# Tuning a nanobody against a polyketide cyclase

The target is a protein from an unclassified Rhizobacter, annotated as a polyketide cyclase.

Target sequence: MLQDVRIVTTSIAVPWQVVYEFARQPSLLPQWASGLAAGIVEEDGRWFGDSPMGRVQIEMAPDNPYGVLDHDVTLPDGTVFSNPMRAVANGDGCELSFTVFRADGVDSAQFEKDCAHVAGDLQALKRLMESRAHR

The site spans strand residues such as H71, V73, L75, F81 and F98, a helix running through D114, H117 and D121, and loops around L36, P52, D77 and D104. The binder is a 121-residue nanobody with three binding loops, CDR1 to CDR3.

Starting sequence: QVQLQESGGGLVQAGGSLRLSCAASGRTLSIVAMGWFRQAPGKEREFVAAIARRNGYTNYADSVKGRFTISRDNAKNTVYLQMNSLKPEDTAVYYCAALRFPPLLRFIFYWGQGTQVTVSS

Predicted complex (target, then binder):
């Protein structure tokens, strides 16, 4: 059975390789991913953020030449959430995309809010990248 | 939507015990955990305890470890907070919370109406 889906995108006036290199680093996630504003820590090459259930593990896709920014988040109970995210060329810049699936039990109104939160974080990344490029 | 109904609050002497209950109804399939937060007058709402829906993994605030125990009855979509060795500092409105985990590392909370717990010295 297929889930409802929204691909949330933003265009960034920075070469895609620069956006990719920034966004793939777990240590930099708190600068734009608002859910990690409290920070992220590294232990033995693994990355963790805090949650009410305990620490969550964040695993980025391996370094790759294709702009794959997929990441898995593992909750303390072992549940894994996979987040497809991509950076591709858009002329001299970057088209960034994040695929949001509507999970079972999420109504349309909440799904729109989830997509809006993702869009807000992608806009934060856009502003951050473009401001750094103008310096 | 998820609806949460708390019960079990009240007035108790220091050193006493209370048991809170929270029943969840509505669209509960997306919930990854349920738990309790509390808010004393003039303070921020603070985490107390949470239990994972999938396998019962528990997490507690340091201030309540060893005194409070969270548990669940999945057949009833209900979580319980057993509060022992209560102190006046535990006086607060206790809120049941249900948590979902949407993309980009957010926990989204659904809240109950709150139940008052008052611990007299």
């Amino acid at each position: 059975m297929l889930q409802d889906v929204r691909i949330v995108t933003t265009s960034i006036a920075v070469p895609w390789q620069v956006v990719y290199e920034f966004a793939r680093q777990p240590s930099l996630l708190p600068q734009w991913a608002s859910g990690l504003a409290a920070g992220i820590v590294e232990e033995d090459g693994r990355w963790f953020g805090d949650s009410p259930m305990g620490r969550v593990q964040i695993e980025m896709a391996p370094d790759n030449p294709y702009g794959v920014l997929d990441h898995d988040v593992t909750l303390p109970d072992g549940t894994v959430f996979s987040n497809p995210m991509r950076a591709v060329a858009n002329g001299d810049g970057c088209e960034l995309s994040f695929t949001v699936f509507r999970a079972d039990g999420v109504d349309s109104a909440q799904f729109e809010k989830d997509c809006a939160h993702v869009a807000g974080d992608l806009q934060a990344l856009k502003r951050l990248m473009e401001s750094r490029a103008h310096r | 939507q998820v609806q949460l109904q708390e019960s079990g609050g009240g007035l108790v002497q220091a050193g006493g015990s209370l048991r809170l209950s929270c029943a969840a109804s509505g669209r509960t399939l997306s919930i990854v955990a349920m738990g309790w937060f509390r808010q004393a007058p003039g303070k921020e709402r603070e985490f107390v305890a949470a239990i994972a829906r999938r396998n019962g993994y528990t997490n507690y605030a340091d201030s309540v470890k060893g005194r409070f125990t969270i548990s669940r009855d999945n057949a009833k979509n209900t979580v319980y907070l057993q509060m022992n060795s209560l102190k006046p500092e535990d006086t607060a409105v206790y809120y049941c919370a249900a948590l979902r985990f949407p993309p980009l590392l957010r926990f989204i909370f659904y809240w109950g109406q709150g139940t008052q717990v008052t611990v007299s010295s």

Numbering is sequential along each chain, without an antibody scheme, and all mutations are in the binder. Every structure and binding effect here comes from computation, not experiment. Each variant is compared with the baseline, the best design up to that point.

## 1. What do L105→N and F107→Y do in CDR3?

Binder L105 rests against target L36, I58 and V73, while F107 covers target S51, P52 and M53. The pair is predicted to be neutral, so the baseline stands.

N105 gives up target I58 and V73 but hydrogen-bonds to H71. Y107 leaves target M53 and bonds to the D50 backbone. The polar gains may offset the lost hydrophobic contact.

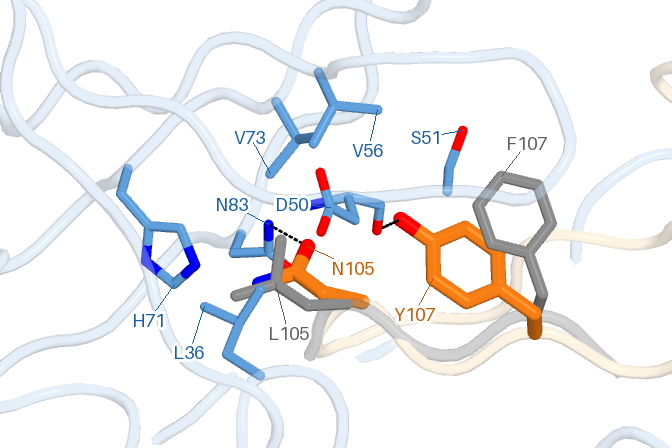
L105→N and F107→Y near target L36, D50 and H71, with old side chains gray, new ones orange and target residues blue. These views use one predicted model apiece and draw its polar contacts as dashes; the text goes by what most predictions agree on, which may be fewer bonds.

## 2. How do N55→M and R106→L fare?

In CDR2, N55 hydrogen-bonds to the backbone of target D77. In CDR3, R106 bonds to target S34, lies against H117 and forms a salt bridge with D121. This variant ranks far worse.

The complex cannot be modelled reliably, so there are no new contacts to read. Neither replacement can make the original polar bonds, a plausible cause.

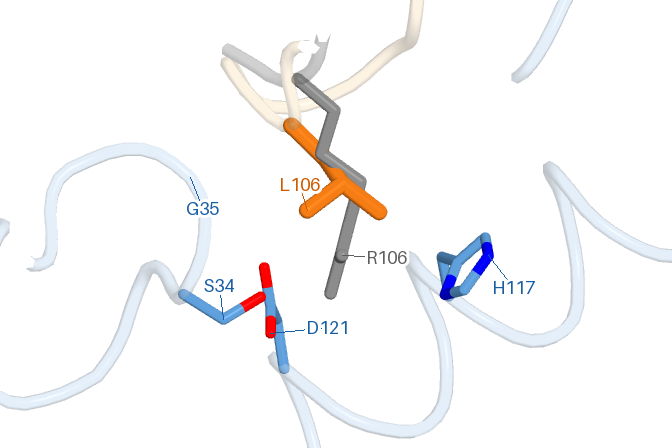
R106→L with target S34, H117 and D121.

## 3. What about L105→E with R106→H?

This variant puts an acid where binder L105 meets target L36, I58 and V73, and shortens the residue that reaches target S34 and D121. It is predicted to bind more tightly and becomes the baseline.

E105 hydrogen-bonds to target H71 while touching G35, L36 and V73, so it may suit a patch that is partly polar and partly greasy. H106 keeps only target H117, showing that a design can improve without the D121 salt bridge. The backbone of binder L104 also gains a bond to target N83.

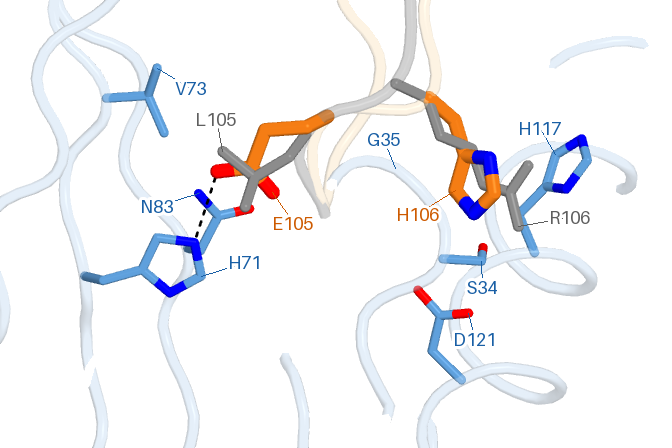
L105→E and R106→H with target H71, V73, H117 and D121.

## 4. How does CDR1 respond to S30→G and V32→L?

Binder S30 only grazes the target's D104–V106 loop, whereas V32 sits against target L75 and F81. The mutations are predicted to be strongly deleterious.

No dependable binding arrangement emerges. Leucine may crowd a space that fits valine, or glycine may loosen the loop.

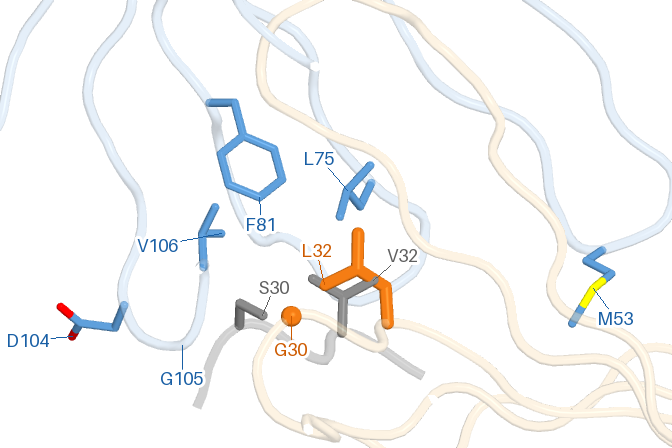
S30→G and V32→L with target L75, F81 and D104–V106.

## 5. What comes of L29→S, L99→M and F107→W?

In the baseline, CDR1's L29 touches target D104. In CDR3, L99 meets target P52 and M53, and F107 meets S51 and P52. The variant ranks far better, and all three mutations carry forward.

S29 hydrogen-bonds to the backbone of target D104 and G105, and M99 stays on P52. W107 spreads across target S51, P52, M53 and L75, while binder E105 adds a bond to target N83. Broader aromatic coverage and a polar partner for the D104 loop could both contribute.

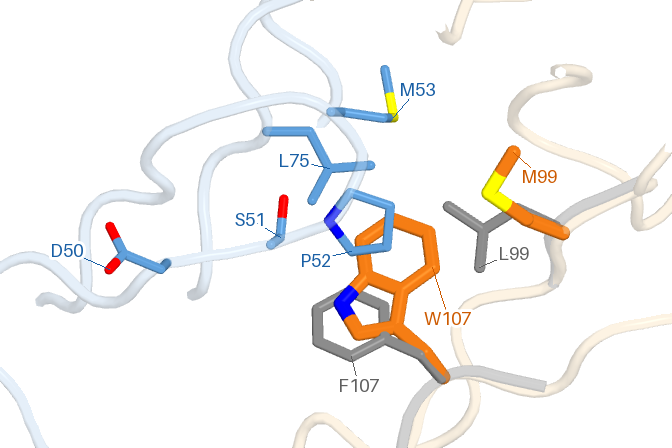
F107→W and L99→M with target S51, P52, M53 and L75.

## 6. What happens with A52→W and E105→S?

CDR2's small A52 touches target D77. Binder E105 contacts target G35, L36 and V73 and bonds to H71 and N83. The predicted effect is neutral, and neither mutation is kept.

S105 retains only target L36, but W52 reaches M53, L75, P76 and D77. A gain at one position may mask a loss at the other.

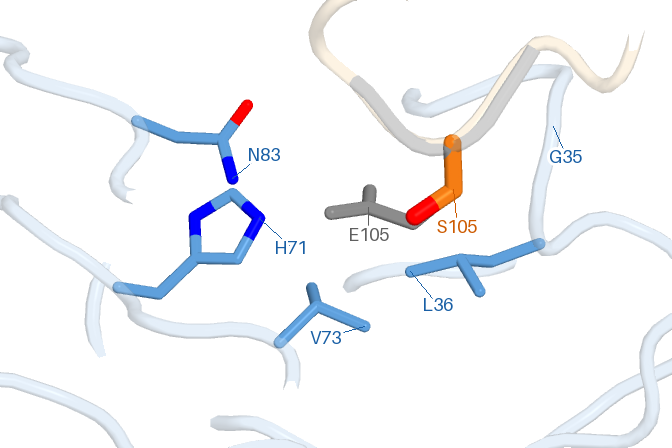
E105→S with target L36, H71 and N83.

## 7. Where do N55→S and Y110→F leave the design?

Binder N55 bonds to the backbone of target D77, and CDR3's Y110 bonds to target Q110. The variant ranks level with the baseline, which stays in place.

S55 still hydrogen-bonds to target D77. F110 lacks the hydroxyl needed for Q110, but binder R100 takes up that partner. With both target residues still engaged, little seems to be lost.

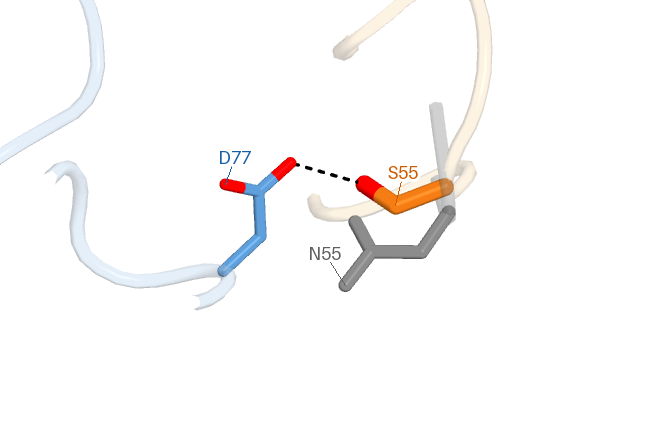
N55→S beside target D77.

## 8. What is the effect of R54→I and H106→L?

CDR2's R54 hydrogen-bonds to target T79 and the D77 backbone, and binder H106 leans on target H117. Together the mutations are predicted to destabilize the complex substantially.

I54 makes little contact, and L106 trades target H117 for L36. The bond from binder L104 to target N83 also disappears. Leucine at 106 has now featured in two poor variants, though always with another polar residue removed.

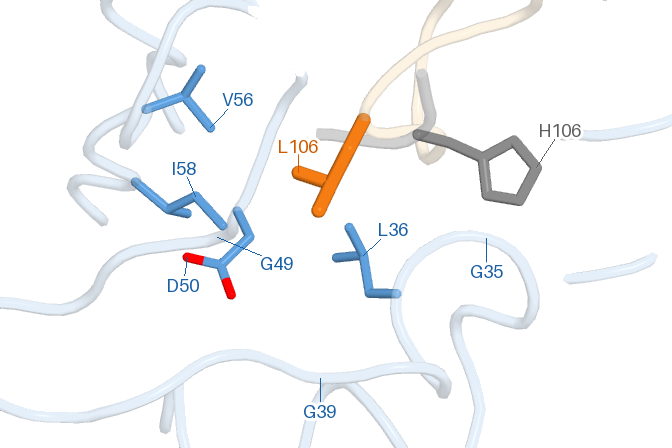
H106→L near target G35, L36 and I58, with the old binder superimposed on the new pose.

## 9. How do S29→K and R54→K compare?

Binder S29 bonds to the backbone of target D104 and G105, and R54 to target T79 and the D77 backbone. The double lysine variant is predicted to be beneficial and takes over as the baseline.

K29 forms a salt bridge with target D104. K54 loses arginine's hydrogen bonds but stays against target D77. Positive charge beside these acids is a likely explanation, with the new salt bridge the most visible gain.

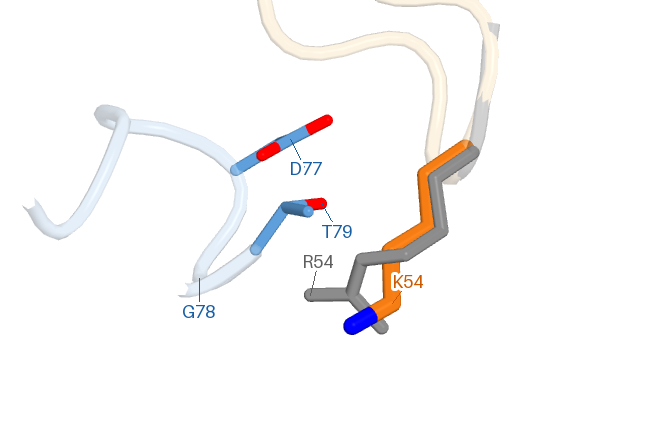
R54→K with target D77, G78 and T79.

## 10. What do K54→S and Y57→K do in CDR2?

Binder K54 lies against target D77, and Y57 covers target P76 and D77. This combination is predicted to bind more weakly.

S54 hydrogen-bonds to target D77, and K57 touches the same residues as the tyrosine, so the contacts explain little. A flat ring may suit target P76 better than a flexible chain, or the charge may be better placed at 54.

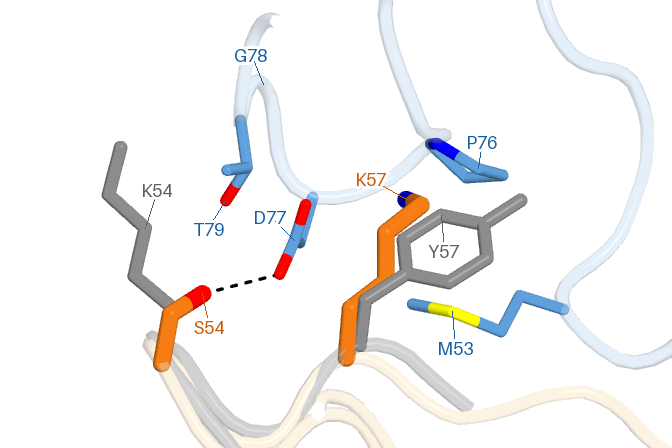
Y57→K and K54→S with target P76, D77 and T79.

## 11. What follows from K54→R, F101→G and W107→F?

Binder K54 touches target D77, CDR3's F101 sits on target V73, L75 and F81, and W107 spans target S51–M53 and L75. The result ranks much worse.

R54 bonds to the target's D77 and G78 backbone, but G101 only brushes F81, and F107 loses P52 and M53. Since R54 and F107 both appear in earlier baselines, removing the ring at 101 is the leading suspect.

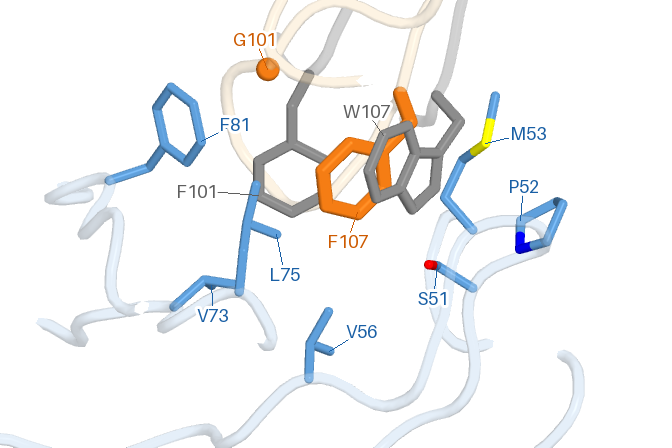
W107→F and F101→G with target P52, M53, V73, L75 and F81.

## 12. How do Y57→D, P102→L and H106→P play out?

Binder Y57 covers target P76 and D77, while P102 and H106 meet the target helix at D114 and H117. The trio is predicted to be highly deleterious.

The binder shifts position. L102 reaches target D114 and H117, but D57 and P106 make only faint contact. An acid near target D77 may be repelled, and relocating a proline could reshape CDR3.

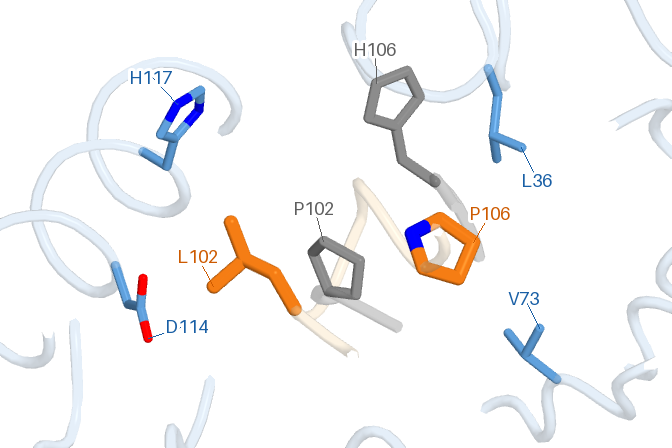
H106→P and P102→L with target L36, V73, D114 and H117, the old binder superimposed on the new pose.

## 13. What changes with N59→H and F101→W?

CDR2's N59 bonds to the backbone of target P52 and touches M53. Binder F101 occupies the target's V73, L75 and F81 patch. Predicted binding is much weaker.

H59 touches target M53 and G54 without the backbone bond. W101 adds target V56, but binder E105 loses its bond to N83. The bigger ring may displace its neighbours, though the lost bond at 59 could matter as much.

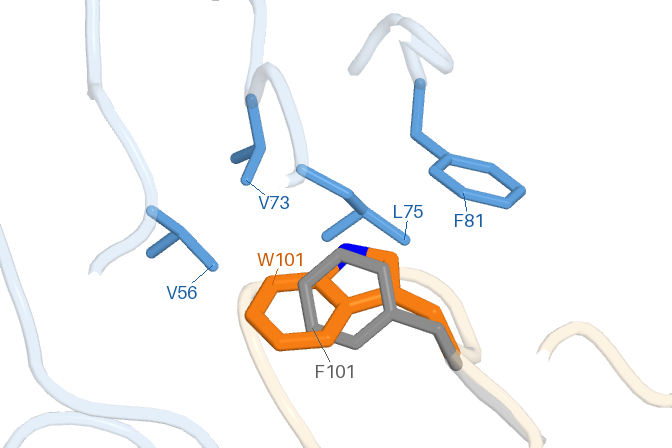
F101→W with target V56, V73, L75 and F81.

## 14. What about V32→W and E105→W?

Binder V32 contacts target L75 and F81, and E105 bonds to target H71 and N83. The variant ranks far below the baseline.

W32 leaves target F81 for M53, L75, P76 and D77, while binder W107 loses M53. W105 reaches target I58 but forms neither of glutamate's bonds. Serine at 105 also lacks them in a neutral variant, so crowding may be the larger problem.

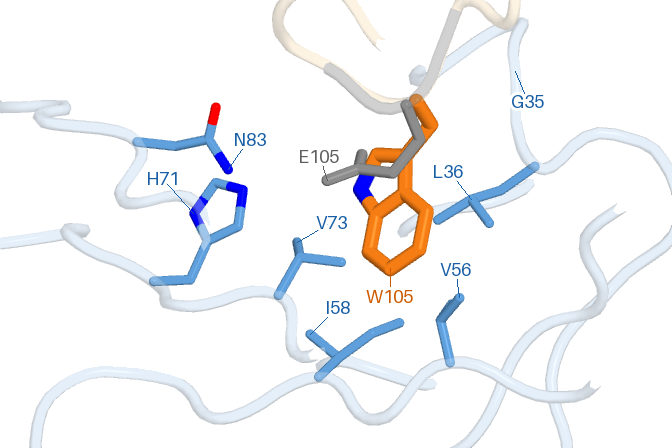
E105→W with target L36, I58, H71 and N83.

## 15. How do Y57→I and F109→L affect the interface?

Binder Y57 covers target P76 and D77, and CDR3's F109 rests on target P52. Replacing these rings is predicted to destabilize the complex.

I57 keeps only target P76. L109 still meets target P52, but framework F47 loses it, as does N59's hydrogen bond. Both target prolines may favor aromatic partners.

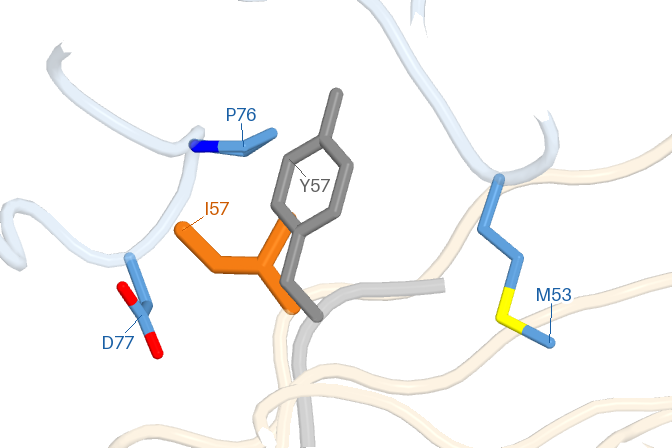
Y57→I with target M53, P76 and D77.

## 16. What do P103→Y and I108→L do in CDR3?

Binder P103 touches target F98, and I108 lies at the fringe near target Q110. The variant ranks worse.

Y103 adds target N83, P84, V100 and V118 and bonds to the backbone of target F101, while L108 remains peripheral. However, binder E105 loses its N83 bond. Proline's hold on the loop shape may be worth more than the extra surface.

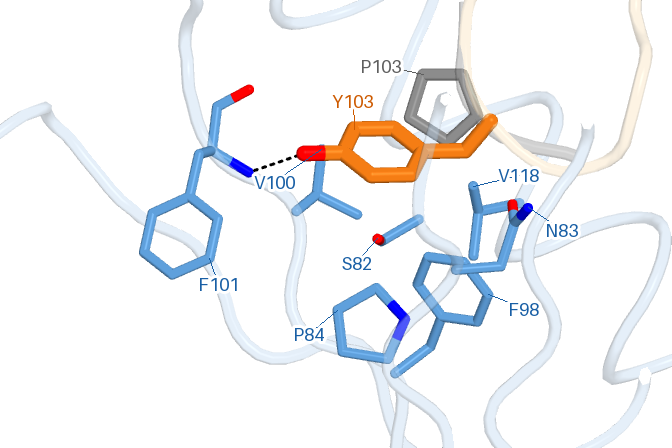
P103→Y with target N83, P84, F98 and V118.

## What does this target want from a binder?

The best design is variant 9, carrying L29→K, R54→K, L99→M, L105→E, R106→H and F107→W. It ranks far better than the start, with a confidently predicted interface.

Final sequence: QVQLQESGGGLVQAGGSLRLSCAASGRTKSIVAMGWFRQAPGKEREFVAAIARKNGYTNYADSVKGRFTISRDNAKNTVYLQMNSLKPEDTAVYYCAAMRFPPLEHWIFYWGQGTQVTVSS

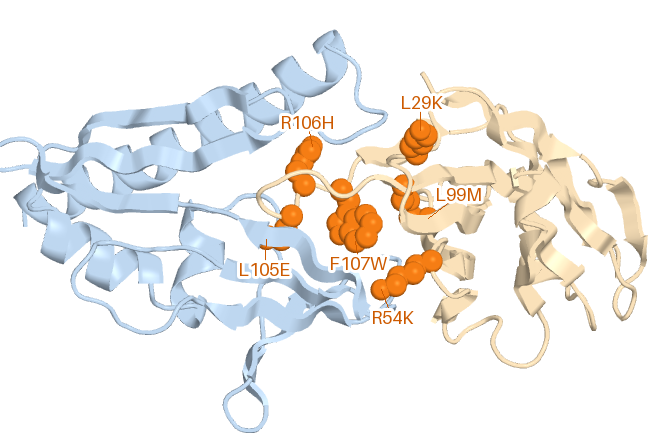
The final complex, with the target pale blue, the binder pale orange and the mutated side chains as orange spheres.

No mutation is tested alone, so individual preferences are inferences. The predictions favor a hydrophobic centre of well-matched size: binder V32 and F101 against target L75 and F81, and W107 and F109 around target P52. Binder P102 and P103 probably help shape CDR3, with L104 against target F98 and V118.

Around that centre, they favor lysines at binder 29 and 54 beside target D104 and D77, tyrosine at 57 over P76, and small hydrogen-bonding residues at 55 and 59. Glutamate at 105 suits target H71 and N83, and histidine at 106 suits H117.

The predictions argue against enlarging binder 32, putting glycine or tryptophan at 101, placing leucine or proline at 106, and removing the ring at 57. Extra contact area often fails to help when existing interactions are lost along the way.